# Mutating an Antibody Fv Against YmaF

The target is YmaF from Eubacteriales, possibly a single domain of the protein: MNPHIHEYKIDSKTSKGHKHKVKGYTDSMLGINSFHIHFFYGVSSYSNHTHYFSGFTGFPIKTANGHVHKIEDILETNNLHEHLLSGYTYEDIAYINRPKLKGAFI

The starting Fv, with its heavy chain (HC) and light chain (LC) each numbered sequentially: VH: EVQLVESGGGLVQPGGSLRLSCAASGFNFRRYIMSWVRQAPGKGLEWVSLISNFGDVTYYADSVKGRFTISRDNSKNTLYLQMNSLRAEDTAVYYCARMRRLPVPNDEEVWGQGTLVTVSS VL: DIQMTQSPSSLSASVGDRVTITCQASQDINNRLNWYQQKPGKAPKLLIYDATSLQTGVPSRFSGSGSGTDFTFTISSLQPEDIATYYCQQFGNIPWTFGQGTKVEIK

Backbone model:
């Protein structure tokens, strides 16, 4: 399997009357083939405060044009509450085609 | 104060089993990827296993794959290592460790004190 | 697996000397490298994370540099309390791997 990354754009679950957007690109794949995962990490969108997030994706889930990964996390507690995160990445992007965006690792 | 405390080490014969526990306190355990690292007497560090926040992803070093099982109970803030079919080369101090979260400035990597496992006839 | 080749395996230096330890990764790991200090009978202590970043509470005489495959750890002025074994560790891919260690002693 070729080196690749995934974009994600996921809204957190609502908590205390609001939610945050979680977006970015994963790190390159960890492991090999059907047992690979990706790091994801960053800072949520601002809503009078932000939350850090950091975690591993689930294992690959095949799609028609590639694969995706499950993202599940609990955004770091801030302002006396936390948000659940549950969603999926977009399909894989070859590492050589990776964008040079803020929030990308390195 | 953030702490990790290992327990369950001891003397065991080859082919035996042990279960290590790592009790976590002072932080939100379920947010952290956890790892076991071992060190044979007089030798370097060897990563053994890791487990994701919710326990749905696990990885093992080839030297222990099929014999060791990492697990966690997030309701009890406890990490486990079930070690079966133990061999003399498994003799080591076993550390549990929590991985630092990348975007969090000054987030600490935390290790326990270690628990000694001796596999000898 | 990514092999980490650490040099030297041991060294002996005087108080006040500059000490340099190197680590070479068998593949590009970007900045996914930590440096640890381990004193006898103690758990390893993280000194440098992400190749160059000094952990809070660690004296400024410790530093790290490099990216990709070649990394350097430096103690600018060796102190008696710096007697320890130092390890690099990569987390650029699983399995995570350590260098063999460098034992640092005072002459």
């Amino acid at each position: 399997m070729n080196p690749h990354i995934h974009e994600y754009k996921i809204d957190s679950k609502t908590s205390k009357g609001h939610k945050h957007k979680v977006k970015g690109y994963t790190d390159s794949m960890l492991g090999i083939n059907s047992f690979h995962i990706h790091f994801f990490y960053g800072v949520s969108s601002y809503s009078n405060h932000t939350h850090y997030f950091s975690g591993f994706t689930g294992f690959p889930i095949k799609t028609a044009n590639g694969h995706v990964h499950k993202i599940e996390d609990i955004l770091e507690t801030n302002n006396l509450h936390e948000h659940l995160l549950s969603g999926y990445t977009y399909e894989d992007i070859a590492y050589i085609n990776r964008p040079k965006l803020k929030g990308a690792f390195i | 104060e953030v702490q990790l405390v290992e327990s369950g080490g001891g003397l065991v014969q080859p082919g035996g089993s042990l279960r290590l526990s790592c009790a976590a306190s002072g932080f939100n355990f379920r947010r952290y990827i956890m790892s076991w690292v071992r060190q044979a007497p007089g030798k370097g560090l060897e990563w053994v296993s890791l487990i994701s926040n919710f326990g749905d992803v696990t990885y093992y070093a080839d030297s222990v794959k099929g014999r060791f099982t990492i697990s966690r109970d997030n309701s009890k803030n406890t990490l486990y290592l079930q070690m079966n079919s133990l061999r003399a080369e498994d003799t080591a101090v076993y550390y549990c460790a929590r991985m630092r979260r990348l975007p969090v400035p000054n987030d600490e990597e935390v290790w326990g004190q270690g628990t000694l496992v001796t596999v000898s006839s | 697996d990514i092999q980490m080749t650490q040099s030297p395996s041991s060294l002996s230096a005087s108080v006040g000397d500059r000490v340099t330890i190197t680590c070479q990764a068998s593949q590009d790991i970007n900045n996914r490298l930590n440096w640890y200090q381990q004193k006898p009978g103690k758990a390893p202590k993280l000194l440098i994370y992400d190749a160059t970043s000094l952990q809070t509470g660690v004296p400024s005489r410790f530093s790290g540099s490099g990216s990709g495959t070649d990394f350097t750890f430096t103690i600018s002025s060796l102190q008696p309390e710096d007697i320890a074994t130092y390890y690099c560790q990569q987390f650029g891919n699983i399995p995570w791997t350590f260098g063999q260690g460098t034992k640092v002693e005072i002459k």

All structures, and all judgments of whether binding rises, falls or holds, are computed rather than measured.

## 1. HC Val57 to Lys

The short version for HC Val57 to Lys: binding is predicted to worsen. The mutation puts a long, charged side chain in CDR-H2. Neither the starting design nor the variant can be placed reliably on the target, so contacts cannot explain the result.

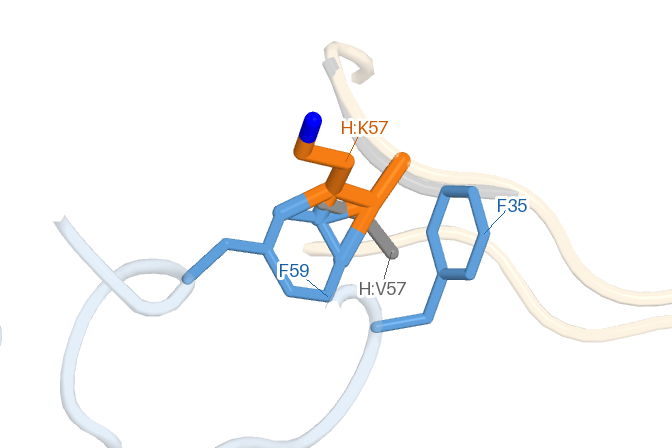
HC Val57 to Lys near target Phe35 and Phe59, with the old binder laid onto the new pose (old side chain gray, new orange, target residues blue). The close-ups each come from a single predicted structure, whose polar contacts are dashed; the text goes by what most predictions agree on, which may be fewer bonds.

## 2. HC Pro105 to Leu

Introduced into CDR-H3, HC Pro105 to Leu is a predicted setback for binding. Removing proline may loosen the loop, but the binding geometry is uncertain with either residue. The starting design is retained.

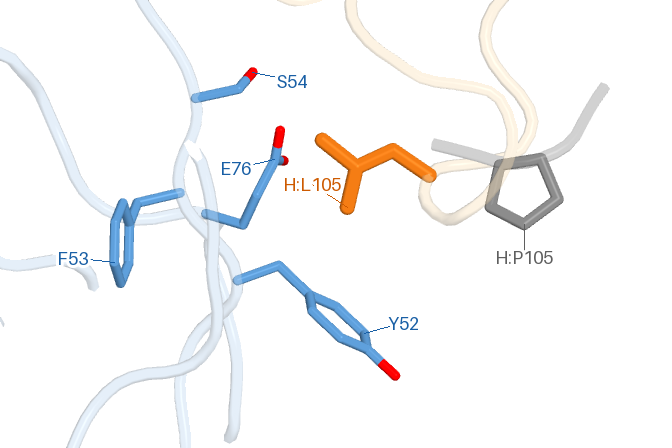
HC Pro105 to Leu near target Tyr52, Phe53, Ser54 and Glu76, with the old binder laid onto the new pose.

## 3. HC Leu102 to Ile

The HC Leu102 to Ile variant is predicted to bind better than the starting design. A well-defined complex now emerges, with this CDR-H3 isoleucine against target Phe39 and Tyr41. Branching closer to the backbone may suit these aromatic rings or steady the loop. The mutation is carried forward.

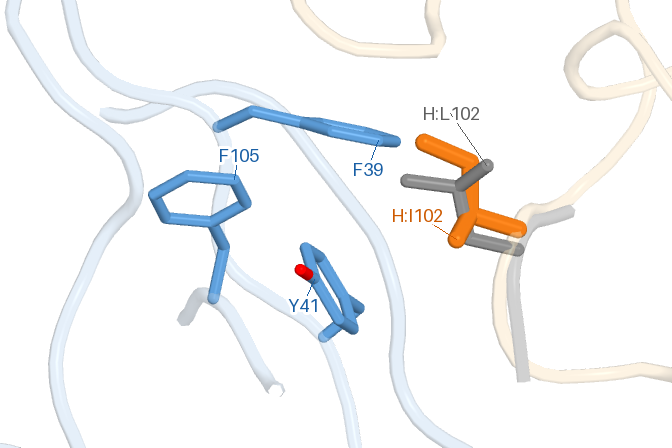
HC Leu102 to Ile with target Phe39, Tyr41 and Phe105.

## 4. HC Arg30 to Lys

For HC Arg30 to Lys, the prediction is essentially no change in binding. In CDR-H1, arginine touches target Ile74 and forms a salt bridge with target Glu82; lysine keeps only the Ile74 contact. Small gains elsewhere, including a backbone hydrogen bond from HC Ile102 to target Ser54, may compensate. Arginine stays.

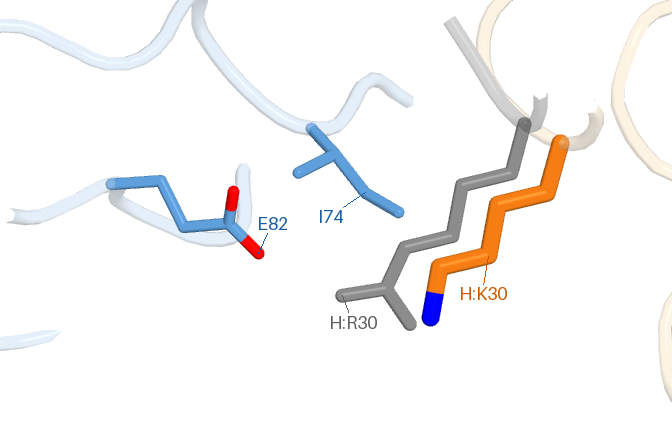
HC Arg30 to Lys with target Ile74 and Glu82.

## 5. LC Ile94 to Leu

Introduced into CDR-L3, LC Ile94 to Leu is computed to be neutral for binding. Both isomers touch target Leu30, and leucine also reaches target Ile37. This hydrophobic patch appears to accept either shape, and the mutation is not kept.

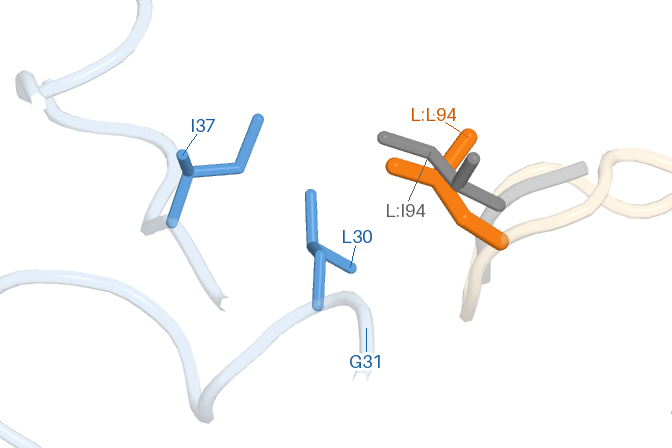
LC Ile94 to Leu with target Leu30, Gly31 and Ile37.

## 6. HC Leu50 to Arg

The HC Leu50 to Arg variant is predicted to bind far worse than the best design so far. The CDR-H2 leucine rests against target Phe56, whereas arginine leaves the complex poorly defined. A long, charged side chain is probably hard to bury at this nonpolar contact.

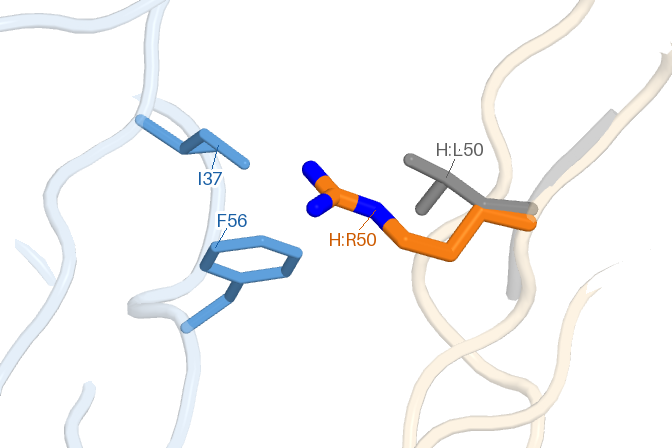
HC Leu50 to Arg near target Ile37 and Phe56, with the variant laid onto the earlier design's pose.

## 7. HC Arg101 to Trp

The short version for HC Arg101 to Trp: no real change in predicted binding. This CDR-H3 arginine lies against target Ser54, while tryptophan meets target Phe39, Gly55 and Phe56. Meanwhile HC Ile33 loses target Gly55, and HC Pro103 loses target Gly42 and Tyr52. The gains and losses may cancel, and arginine is retained.

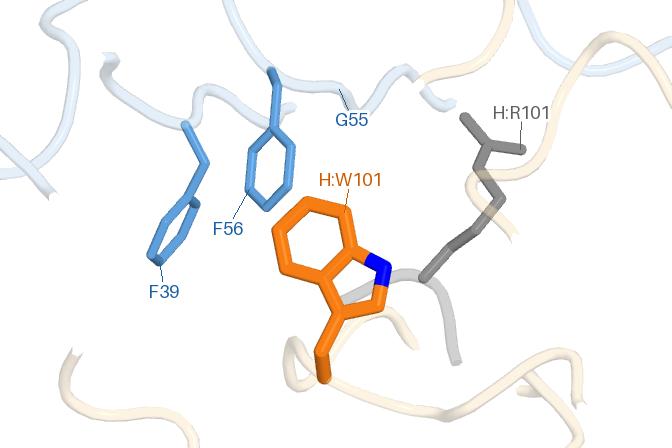
HC Arg101 to Trp with target Phe39, Gly55 and Phe56, the old binder laid onto the new pose.

## 8. HC Arg101 to Asn

At the same position, HC Arg101 to Asn is a large predicted setback for binding. Arginine's contact with target Ser54 gives way to an uncertain arrangement of the whole complex. Since uncharged tryptophan is tolerated, asparagine more likely lacks reach or bulk than a necessary charge.

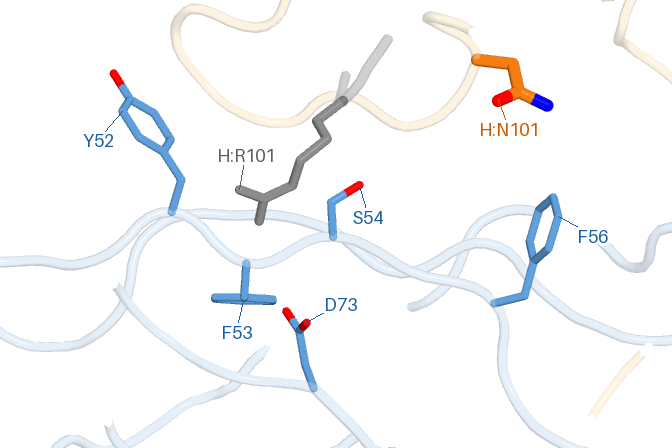
HC Arg101 to Asn near target Tyr52, Phe53, Ser54, Phe56 and Asp73, with the variant laid onto the earlier design's pose.

## 9. HC Ile33 to Leu

The HC Ile33 to Leu variant is expected to bind far worse than the best design so far. The CDR-H1 isoleucine fits against target Gly55 and Phe56, but with leucine no dependable complex is found. The two are equally large and similarly hydrophobic, which suggests that shape is decisive here.

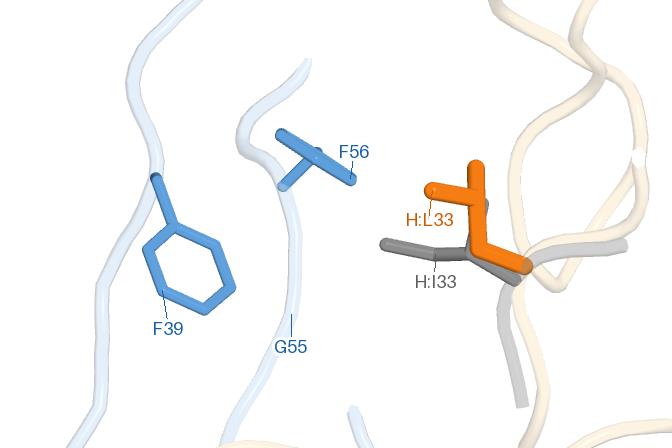
HC Ile33 to Leu with target Phe39, Gly55 and Phe56.

## 10. HC Phe54 to Ser

For HC Phe54 to Ser, the prediction is weaker binding. The CDR-H2 ring covers target Glu72, Asp73 and Ile74, while serine makes no lasting contact. HC Arg31 also loses its hydrogen bond to the target Ile74 backbone, and HC Val57 loses target Gly58. The ring's broad surface probably helps seat the surrounding loops.

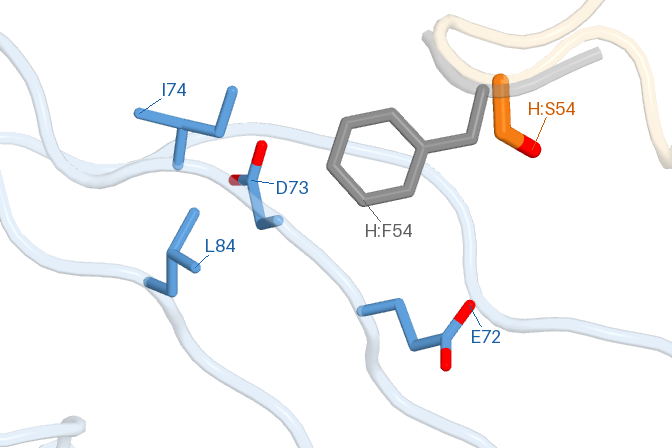
HC Phe54 to Ser with target Glu72, Asp73, Ile74 and Leu84.

## 11. HC Tyr59 to Ala

Introduced into CDR-H2, HC Tyr59 to Ala is a major setback for predicted binding. Tyrosine hydrogen-bonds to the target Phe35 backbone and leans on target Ile37. Alanine has neither the hydroxyl nor the ring, and the Fv's placement becomes unreliable. Either loss, or both, could be responsible.

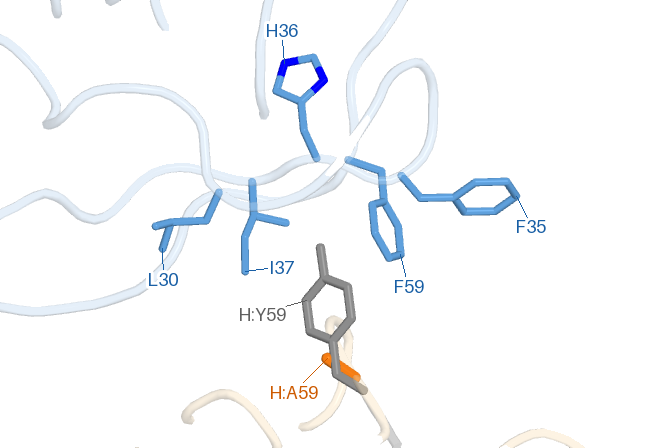
HC Tyr59 to Ala with target Leu30, Phe35, His36, Ile37 and Phe59.

## 12. LC Gly92 to Lys

The LC Gly92 to Lys variant is predicted to bind much worse than the best design so far. Glycine only grazes target Leu30, yet lysine leaves no clear binding mode. So slight a contact explains little; CDR-L3 may need glycine's small size or backbone freedom.

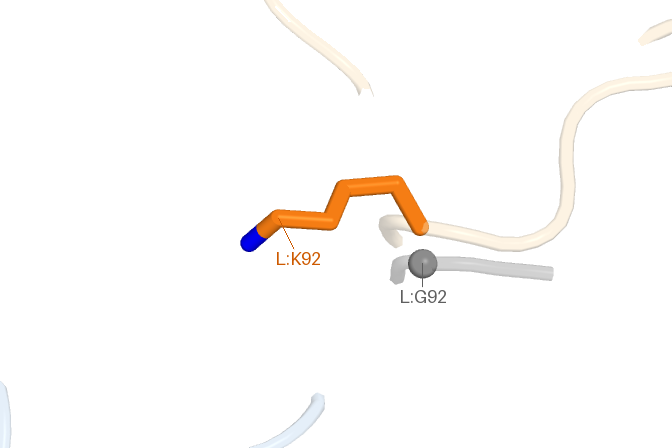
LC Gly92 to Lys, with no target residue close enough to be drawn.

## 13. LC Trp96 to Phe

The short version for LC Trp96 to Phe: better predicted binding. The CDR-L3 tryptophan just brushes target Phe56, whereas phenylalanine sits firmly against it. HC Arg101 and HC Val104 also gain contact with target Glu76. The smaller ring may let the surfaces settle together, and it joins HC Ile102 in the best design so far.

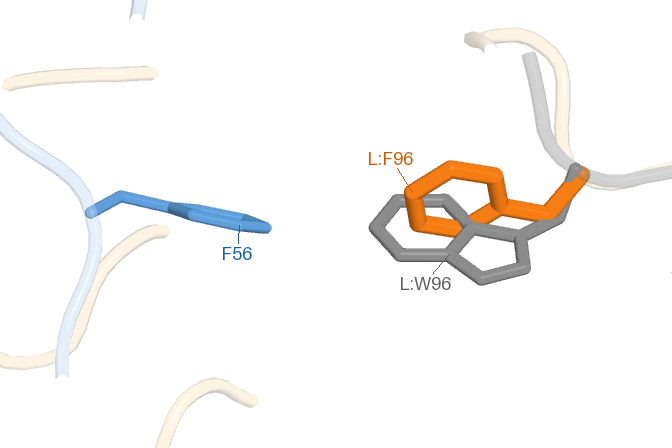
LC Trp96 to Phe with target Phe56.

## 14. LC Asn93 to Tyr

Introduced into CDR-L3, LC Asn93 to Tyr is a severe predicted setback for binding. Asparagine touches target Leu30 and hydrogen-bonds to the target Gly31 backbone. With tyrosine the complex is no longer well defined, perhaps because the bulky ring cannot reproduce that short polar contact.

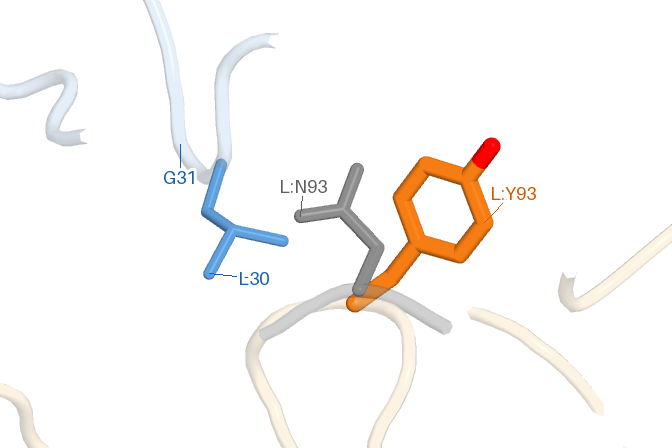
LC Asn93 to Tyr near target Leu30 and Gly31, with the variant laid onto the earlier design's pose.

## 15. HC Pro103 to Gly

The HC Pro103 to Gly variant is predicted to bind far better than the best design so far. Proline contacts target Tyr41, Gly42, Tyr52 and Phe105, while glycine only skims Tyr52. LC Phe96 gains target Leu30, but HC Arg31 loses bonds to target Leu75 and Glu82, and HC Arg101 loses target Glu76. These contacts do not explain the gain; glycine may relieve strain in CDR-H3. The mutation is carried forward.

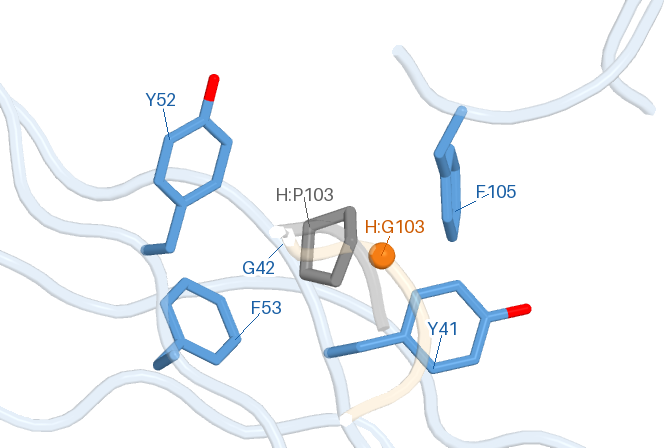
HC Pro103 to Gly with target Tyr41, Gly42, Tyr52, Phe53 and Phe105.

## 16. HC Val57 to Tyr

For HC Val57 to Tyr, the prediction is much weaker binding. Valine meets target Ile37, Gly58 and Phe59. Tyrosine keeps these and adds contacts and backbone hydrogen bonds with target Phe56 and Thr57. Elsewhere, salt bridges rearrange and HC Tyr59 stops resting against target Phe35. The richer contacts do not account for the decline, although both tyrosine and lysine may be too large here. Valine stays.

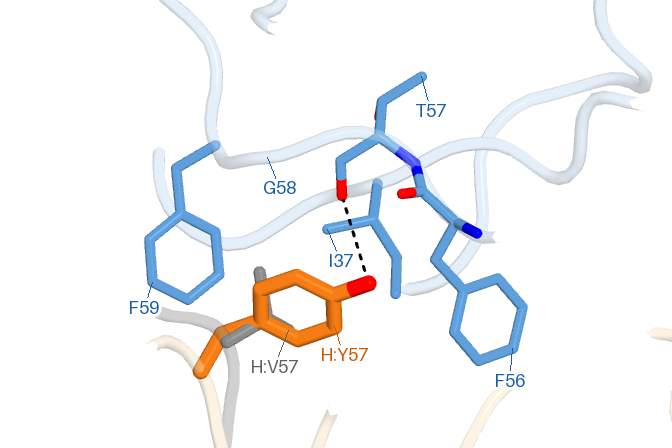
HC Val57 to Tyr with target Ile37, Phe56, Thr57, Gly58 and Phe59.

## What the target favors

The best design overall is variant 15, combining HC Leu102 to Ile, HC Pro103 to Gly and LC Trp96 to Phe. It has a confidently modelled interface and is predicted to bind far better than the starting design.

Its sequence: VH: EVQLVESGGGLVQPGGSLRLSCAASGFNFRRYIMSWVRQAPGKGLEWVSLISNFGDVTYYADSVKGRFTISRDNSKNTLYLQMNSLRAEDTAVYYCARMRRIGVPNDEEVWGQGTLVTVSS VL: DIQMTQSPSSLSASVGDRVTITCQASQDINNRLNWYQQKPGKAPKLLIYDATSLQTGVPSRFSGSGSGTDFTFTISSLQPEDIATYYCQQFGNIPFTFGQGTKVEIK

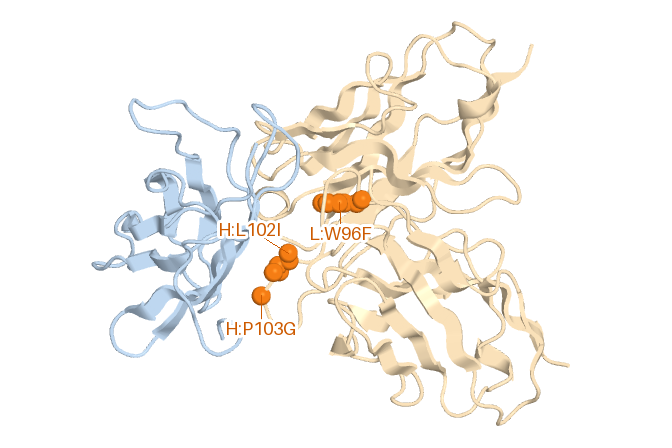
The final complex, with the target pale blue, the binder pale orange and the side chains that differ from the start as orange spheres.

The predictions favor closely fitted hydrophobic side chains over the target's aromatic strands. HC Ile33, HC Leu50 and LC Phe96 gather around target Phe56, while HC Ile102 covers target Phe39 and Tyr41. Shape matters, since isoleucine is preferred to leucine at both HC 33 and HC 102. Nearby, compact HC Val57 and aromatic HC Tyr59 share target Ile37 and Phe59, and the HC Phe54 ring covers target Glu72 and Ile74.

Polar contacts complete the modelled interface. HC Tyr59 and LC Asn93 hydrogen-bond to the target backbone, while HC Arg30, HC Arg31, HC Arg101 and LC Arg32 pair with target Glu82, Glu76, Asp73 and Asp27, respectively. Not every salt bridge appears essential: HC 30 accepts lysine, and HC 101 seems to need size more than charge.

The predictions also favor glycine at HC 103 and LC 92, and proline at HC 105. They disfavor long, charged side chains at HC 50, HC 57 and LC 92, tyrosine at HC 57 and LC 93, and small replacements at HC 54, HC 59 and HC 101. Added contacts alone are a poor guide to predicted binding on this target.